# Substitutions in a nanobody against a DUF177 protein

The target is a DUF177 domain-containing protein from Campylobacterota, possibly a single domain of it.

Target sequence: MKIAFDKVGSTAKPIELSSEGITLEGTLKKSGYHQVTLDAHMSGSIELDCDRCGDTYNYDVDNELQLRLSDIVSEDKDDLDIIEFLDGEIDLSYILQSEINTFKNAYNYCSKCVDSDEDFEVEY

Starting nanobody, numbered sequentially along the chain: QVQLQESGGGLVQSGGSLRLSCAASRNLRDFLPIGWYRQAPGNQRELVASITINGATRYVDSVKGRFTISRDIAENTVYLQMNSLNPEDTAVYYCKGLLARLLRRRDYWGKGTQVTVSS

This is the structural model for those sequences.
Amino acid sequence: MKIAFDKVGSTAKPIELSSEGITLEGTLKKSGYHQVTLDAHMSGSIELDCDRCGDTYNYDVDNELQLRLSDIVSEDKDDLDIIEFLDGEIDLSYILQSEINTFKNAYNYCSKCVDSDEDFEVEY
Amino acid sequence: QVQLQESGGGLVQSGGSLRLSCAASRNLRDFLPIGWYRQAPGNQRELVASITINGATRYVDSVKGRFTISRDIAENTVYLQMNSLNPEDTAVYYCKGLLARLLRRRDYWGKGTQVTVSS
């Protein structure tokens, strides 16, 4: 699902899409010079693999997602909530799928591995 | 902007207890893990405890059974309850959170709070 930046005005535009059991629901609204705000909620259930034992388990997603979308290069390269779409189209399917992949690549333990006394890995 | 602010450090006698707090400027659910690191003089920072996205906790072996990490989502605050402290726990304790968006990742660190355990 793609929406052109210049089709988003100052009136909140409702959006809803789903992928892999997760629903992204919220609004797009023009919020400044070359800027659109996505104000949305992610909900549903996703299968994750335990990083300890490898078993699959379900994780319930209930997260707010607020992003500033830009069709020009942002001066603030360190702000992870700024997303650039330099071809002038907001790709909502890309946003949803990329957030799902972020959960899958997180460090995940299932409930039985949470209380284990087994080896603890340290990242530096 | 993302800010993490620690508090609750201080001087305590061996065997004593302290509770550290880390106040976050945004929803704790936005951090994939968030947790505590410590650094004693002349040493590298080491992980002490963390909470993952689904609420799972992890501890370094030297603190298991003595330290407890917890979070209060409504107050955007992470806690470290430290019991049975010994002088080897003396360090600056840092709150650290990993924020990820669209497969991009950024670590955020607090300024640290000093914990000093006297014998």

All structures and effects described here come from computation, not from experiment.

## R58M and Y59W

Problem: What do R58M and Y59W do in the binder's CDR2?

Solution: Predicted affinity barely changes. Met58 keeps arginine's packing against target Tyr109 but loses its hydrogen bond, while Trp59, replacing an unengaged tyrosine, only grazes the target. The pose shifts, and binder Leu103 loses its contacts. The starting design remains the incumbent.

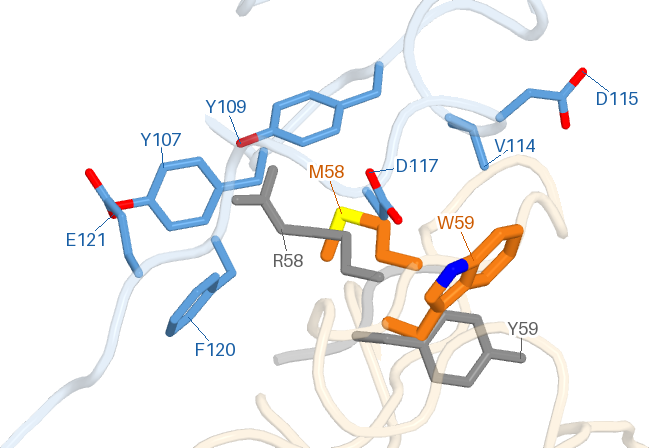
R58M and Y59W near target Tyr109, Val114, Asp115 and Asp117, with old side chains gray, new ones orange and target residues blue. These views use one predicted model apiece and draw its polar contacts as dashes; the text follows the consensus of the predictions, so the two can differ.

## R58L and L99D

Problem: How does R58L fare with L99D in CDR3?

Solution: The pair is predicted to bind worse, and no reliable pose emerges. Arg58 contacts target Tyr109, and Leu99 rests against target Leu80, a nonpolar partner that probably suits aspartate poorly.

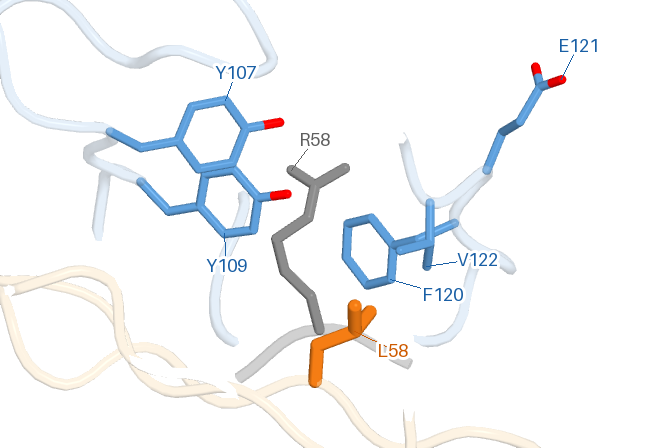
R58L near target Tyr107, Tyr109 and Phe120.

## I53V and T57S

Problem: What follows from shortening two CDR2 side chains with I53V and T57S?

Solution: Predicted binding stays about level, so the incumbent stands. Ile53 packs against target Tyr59 and Phe103, whereas Val53 merely brushes target Tyr59 and Asn108. Residue 57 skims target Val114 either way. The contacts do not explain why the lost packing costs so little.

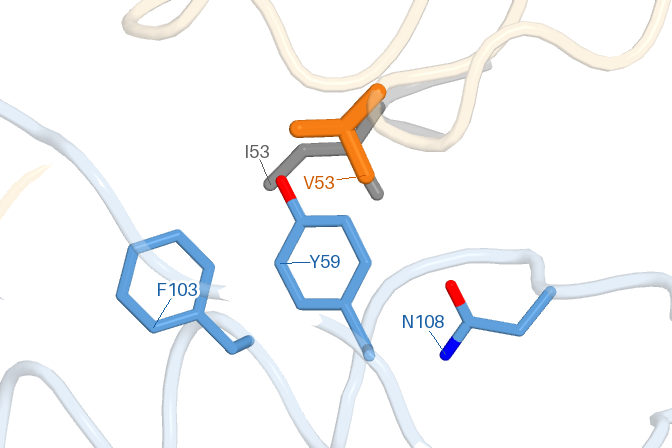
I53V beside target Tyr59, Phe103 and Asn108.

## R58L

Problem: What does R58L do alone?

Solution: It is predicted to bind about as well as the incumbent and is not kept. Leucine packs against target Tyr109 without arginine's hydrogen bond, and target Thr102 trades binder Leu103 for Leu32. This step points to L99D as the likely cause of the earlier pair's decline.

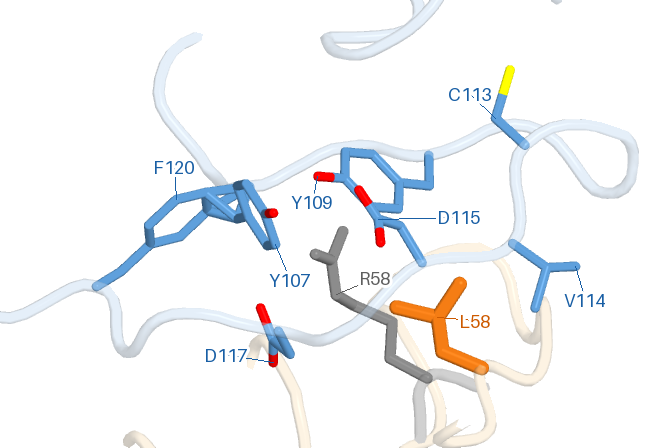
R58L near target Tyr109, Val114 and Phe120.

## R58K

Problem: What if position 58 keeps its positive charge, through R58K?

Solution: Predicted affinity increases, and this variant becomes the incumbent. Where arginine engages target Tyr109, lysine lies against target Phe120 and hydrogen-bonds to its backbone. Methionine and leucine side chains cannot donate that bond, which may explain the difference. Binder Arg105 also gains packing against target Tyr124.

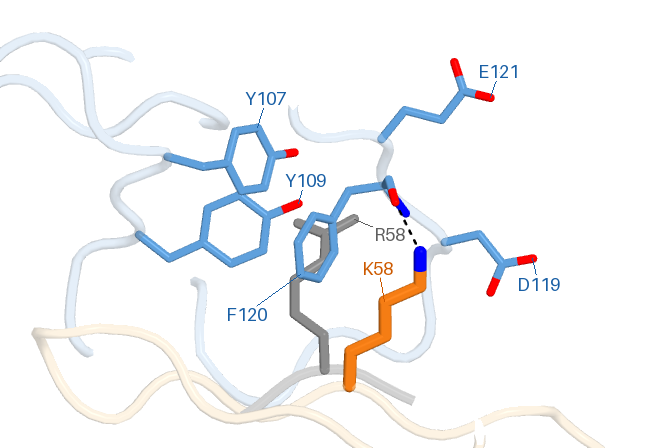
R58K with target Tyr109, Asp119 and Phe120.

## Y59F

Problem: Does removing a CDR2 hydroxyl with Y59F matter?

Solution: Predicted affinity is essentially unchanged, and tyrosine stays. Binder Tyr59 only just reaches target Asp119, and phenylalanine finds no lasting partner, suggesting a peripheral position. Some CDR3 packing disappears without evident cost.

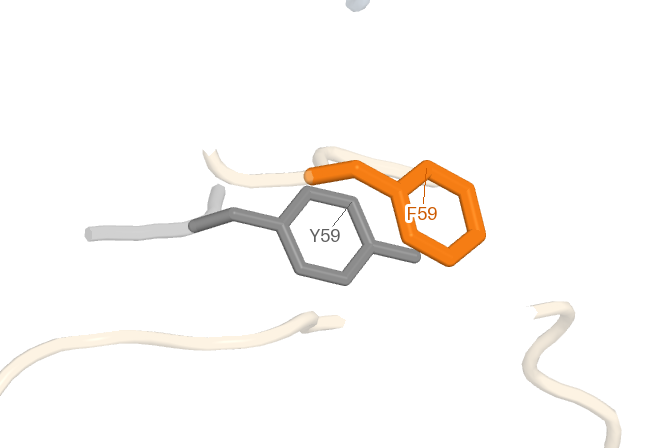
Y59F, with no target residue close enough to draw.

## R101P and L103S

Problem: How does CDR3 respond to R101P and L103S?

Solution: This variant is predicted to bind far worse and cannot be placed with confidence. In the incumbent, Arg101 forms salt bridges with target Asp81 and Glu99, while Leu103 lies against target Asn101 and Thr102. Proline removes the charge and restricts the backbone, and serine offers less packing surface; either could contribute.

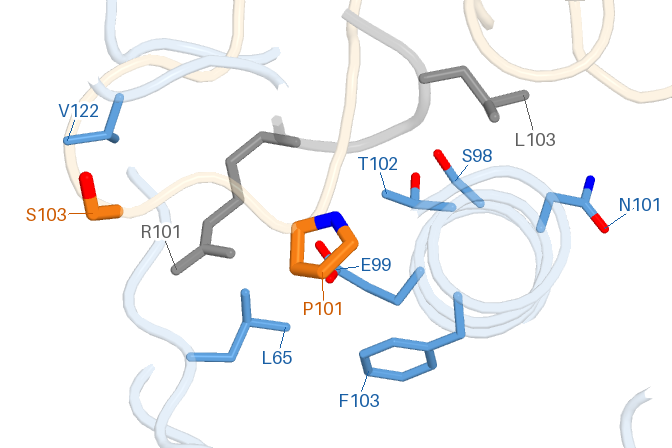
R101P and L103S near target Leu65, Glu99, Asn101 and Thr102.

## D30Y

Problem: What comes of placing an aromatic ring in CDR1 with D30Y?

Solution: Predicted affinity decreases. Asp30 makes only glancing contact with target Asn63 and Glu64, and the variant has no dependable pose. Tyrosine may be too bulky here, but the contacts leave the cause open.

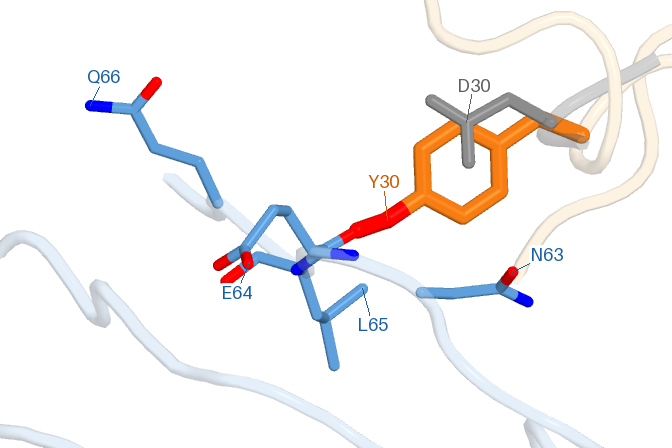
D30Y beside target Asn63, Glu64, Leu65 and Gln66.

## R104K

Problem: What is the effect of R104K, which preserves charge in CDR3?

Solution: The lysine variant is predicted to bind worse. Both residues pack against target Leu80, but only arginine hydrogen-bonds to its backbone. Packing against target Asn63, Tyr94 and Tyr124 is lost elsewhere. Arginine's reach and guanidinium group seem to matter beyond its charge.

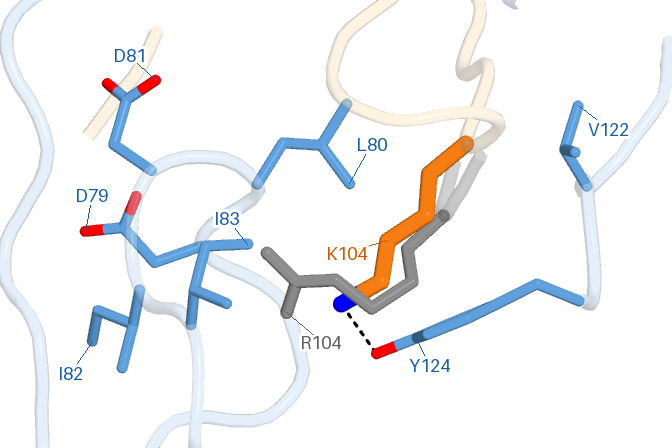
R104K near target Leu80, Asp81 and Ile82.

## P33D and I53F

Problem: What happens when P33D in CDR1 accompanies I53F in CDR2?

Solution: Predicted affinity increases greatly, and both substitutions join the incumbent. Phe53 keeps isoleucine's partners, target Tyr59 and Phe103, and also reaches target Leu48, Ala106 and Asn108. Asp33 gives up proline's packing against target Tyr124 and finds no steady replacement. Fuller occupation of a largely hydrophobic pocket is a plausible explanation, though neither substitution is tested alone.

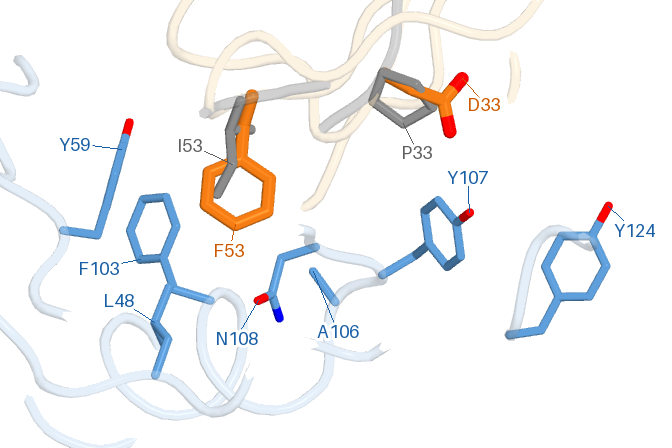
I53F and P33D with target Leu48, Tyr59, Phe103, Ala106, Asn108 and Tyr124.

## K58V and L103F

Problem: How do K58V in CDR2 and L103F in CDR3 perform together?

Solution: They decrease predicted affinity. Lys58 has no stable contact in the current incumbent, whereas Val58 packs against target Tyr109 and Phe120. Binder Phe103 turns to target Tyr94 and Ser98, abandoning leucine's contacts with target Asn101 and Thr102. Neighboring Leu102 loses its hold on target Ile95 and Glu99, so disturbance of CDR3 may outweigh the new packing.

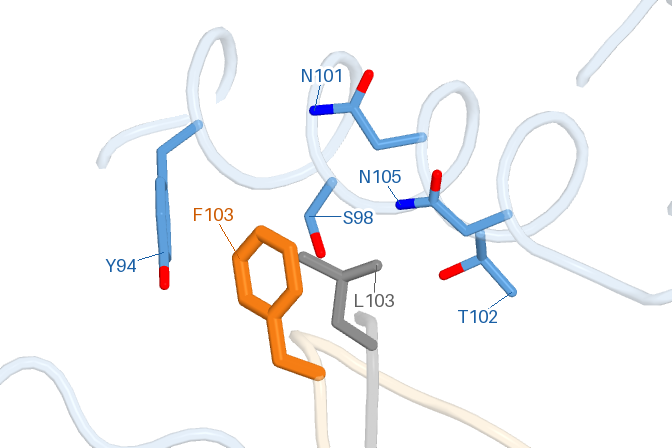
L103F near target Tyr94, Ser98, Asn101 and Thr102.

## T52L and R105T

Problem: What results from T52L in CDR2 with R105T in CDR3?

Solution: The combination is predicted to bind better and becomes the incumbent. Thr52 hardly reaches target Tyr107, but the larger leucine packs against both it and target Asn108. Thr105 loses arginine's hydrogen bond to the backbone of target Asn105 and only brushes target Leu80. The added packing may outweigh that loss, although this step cannot separate the substitutions.

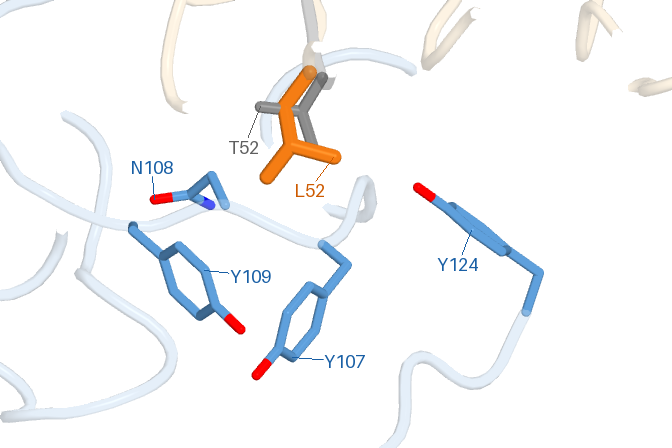
T52L beside target Tyr107, Asn108 and Tyr109.

## N54K and L102Y

Problem: What do N54K in CDR2 and L102Y in CDR3 bring?

Solution: Predicted affinity decreases sharply, with no trustworthy pose. Asn54 hydrogen-bonds to target Tyr57 and the backbone of target Tyr109, while Leu102 nestles among target Ile83, Ile95, Ser98 and Glu99. Lysine may be too long for the first arrangement, or tyrosine too large for the second.

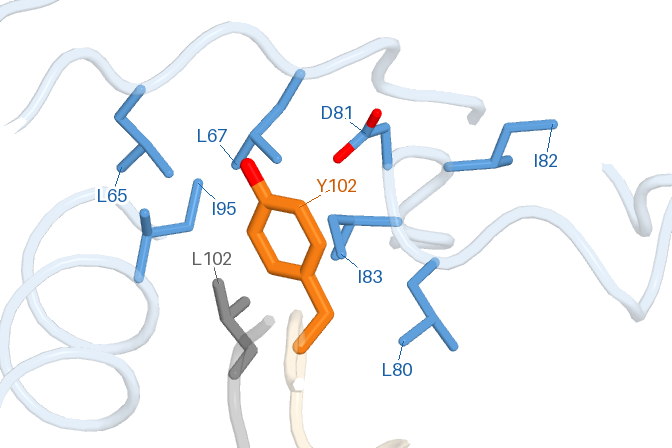
L102Y laid onto the earlier design's pose, near target Leu65, Leu67, Ile83 and Ile95.

## R101N

Problem: How does R101N alone affect CDR3?

Solution: The design is predicted to bind far worse, and its placement is uncertain. Short, neutral asparagine cannot reproduce arginine's salt bridges to target Asp81 and Glu99, and probably misses its packing against target Leu65 and Leu80. This step isolates the importance of Arg101.

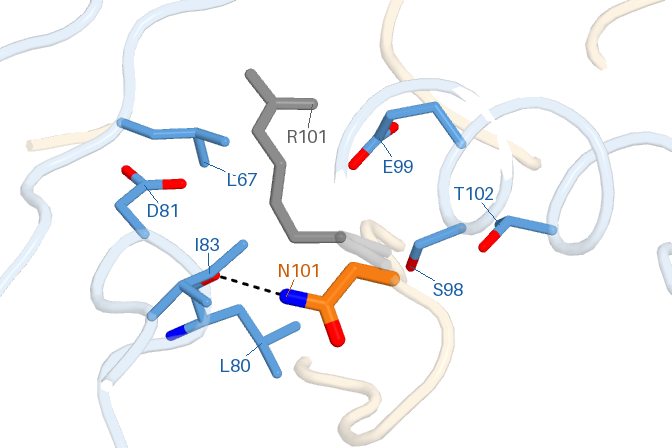
R101N near target Leu80, Asp81 and Glu99.

## F53D and R101T

Problem: Where do F53D in CDR2 and R101T in CDR3 lead?

Solution: A large decrease in predicted affinity follows, without a convincing pose. Aspartate would put charge in the hydrophobic pocket that Phe53 fills, and threonine cannot make Arg101's salt bridges. Losing arginine could alone account for the result, so the share due to F53D is unknown.

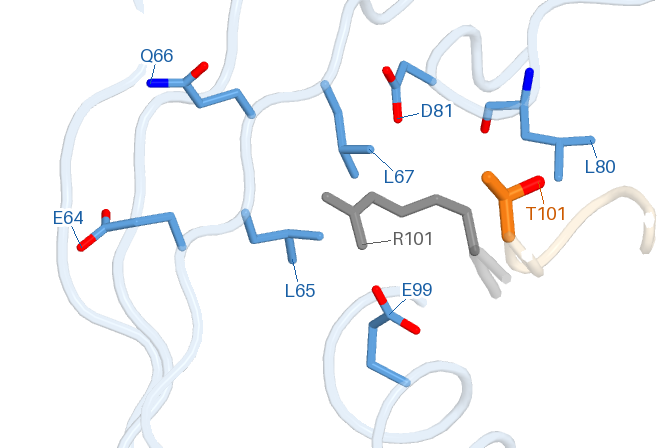
R101T laid onto the earlier design's pose, near target Leu65, Leu80, Asp81 and Glu99.

## P33D, T52L, I53F, R58K and R105T together

The best design carries these substitutions and is predicted to bind far better than the starting nanobody.

Final sequence: QVQLQESGGGLVQSGGSLRLSCAASRNLRDFLDIGWYRQAPGNQRELVASILFNGATKYVDSVKGRFTISRDIAENTVYLQMNSLNPEDTAVYYCKGLLARLLRTRDYWGKGTQVTVSS

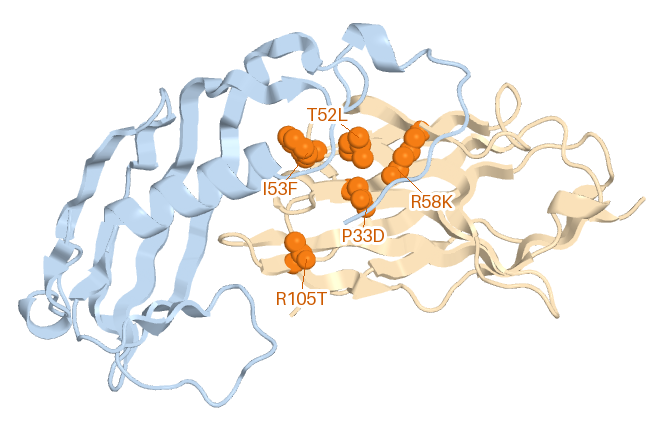
The final complex, with the target pale blue, the binder pale orange and side chains that differ from the start as orange spheres.

In CDR3, the predictions favor Arg101 bridging target Asp81 and Glu99, and Arg104 bonding to the backbone of target Leu80. Paired substitutions also support keeping leucine at binder positions 99, 102 and 103, against target Leu80 and the helix bearing Ile95 and Thr102.

In CDR2, again on paired evidence, they favor an aromatic residue at 53 for the pocket around target Leu48, Tyr59 and Phe103, flanked by nonpolar Leu52 and hydrogen-bonding Asn54. Binder positions 58 and 59 are more tolerant, with lysine preferred at 58. The predictions discourage replacing Arg101 or Arg104 and introducing tyrosine at 30, and, less certainly, placing acids at 53 or 99 or aromatic rings at 102 or 103.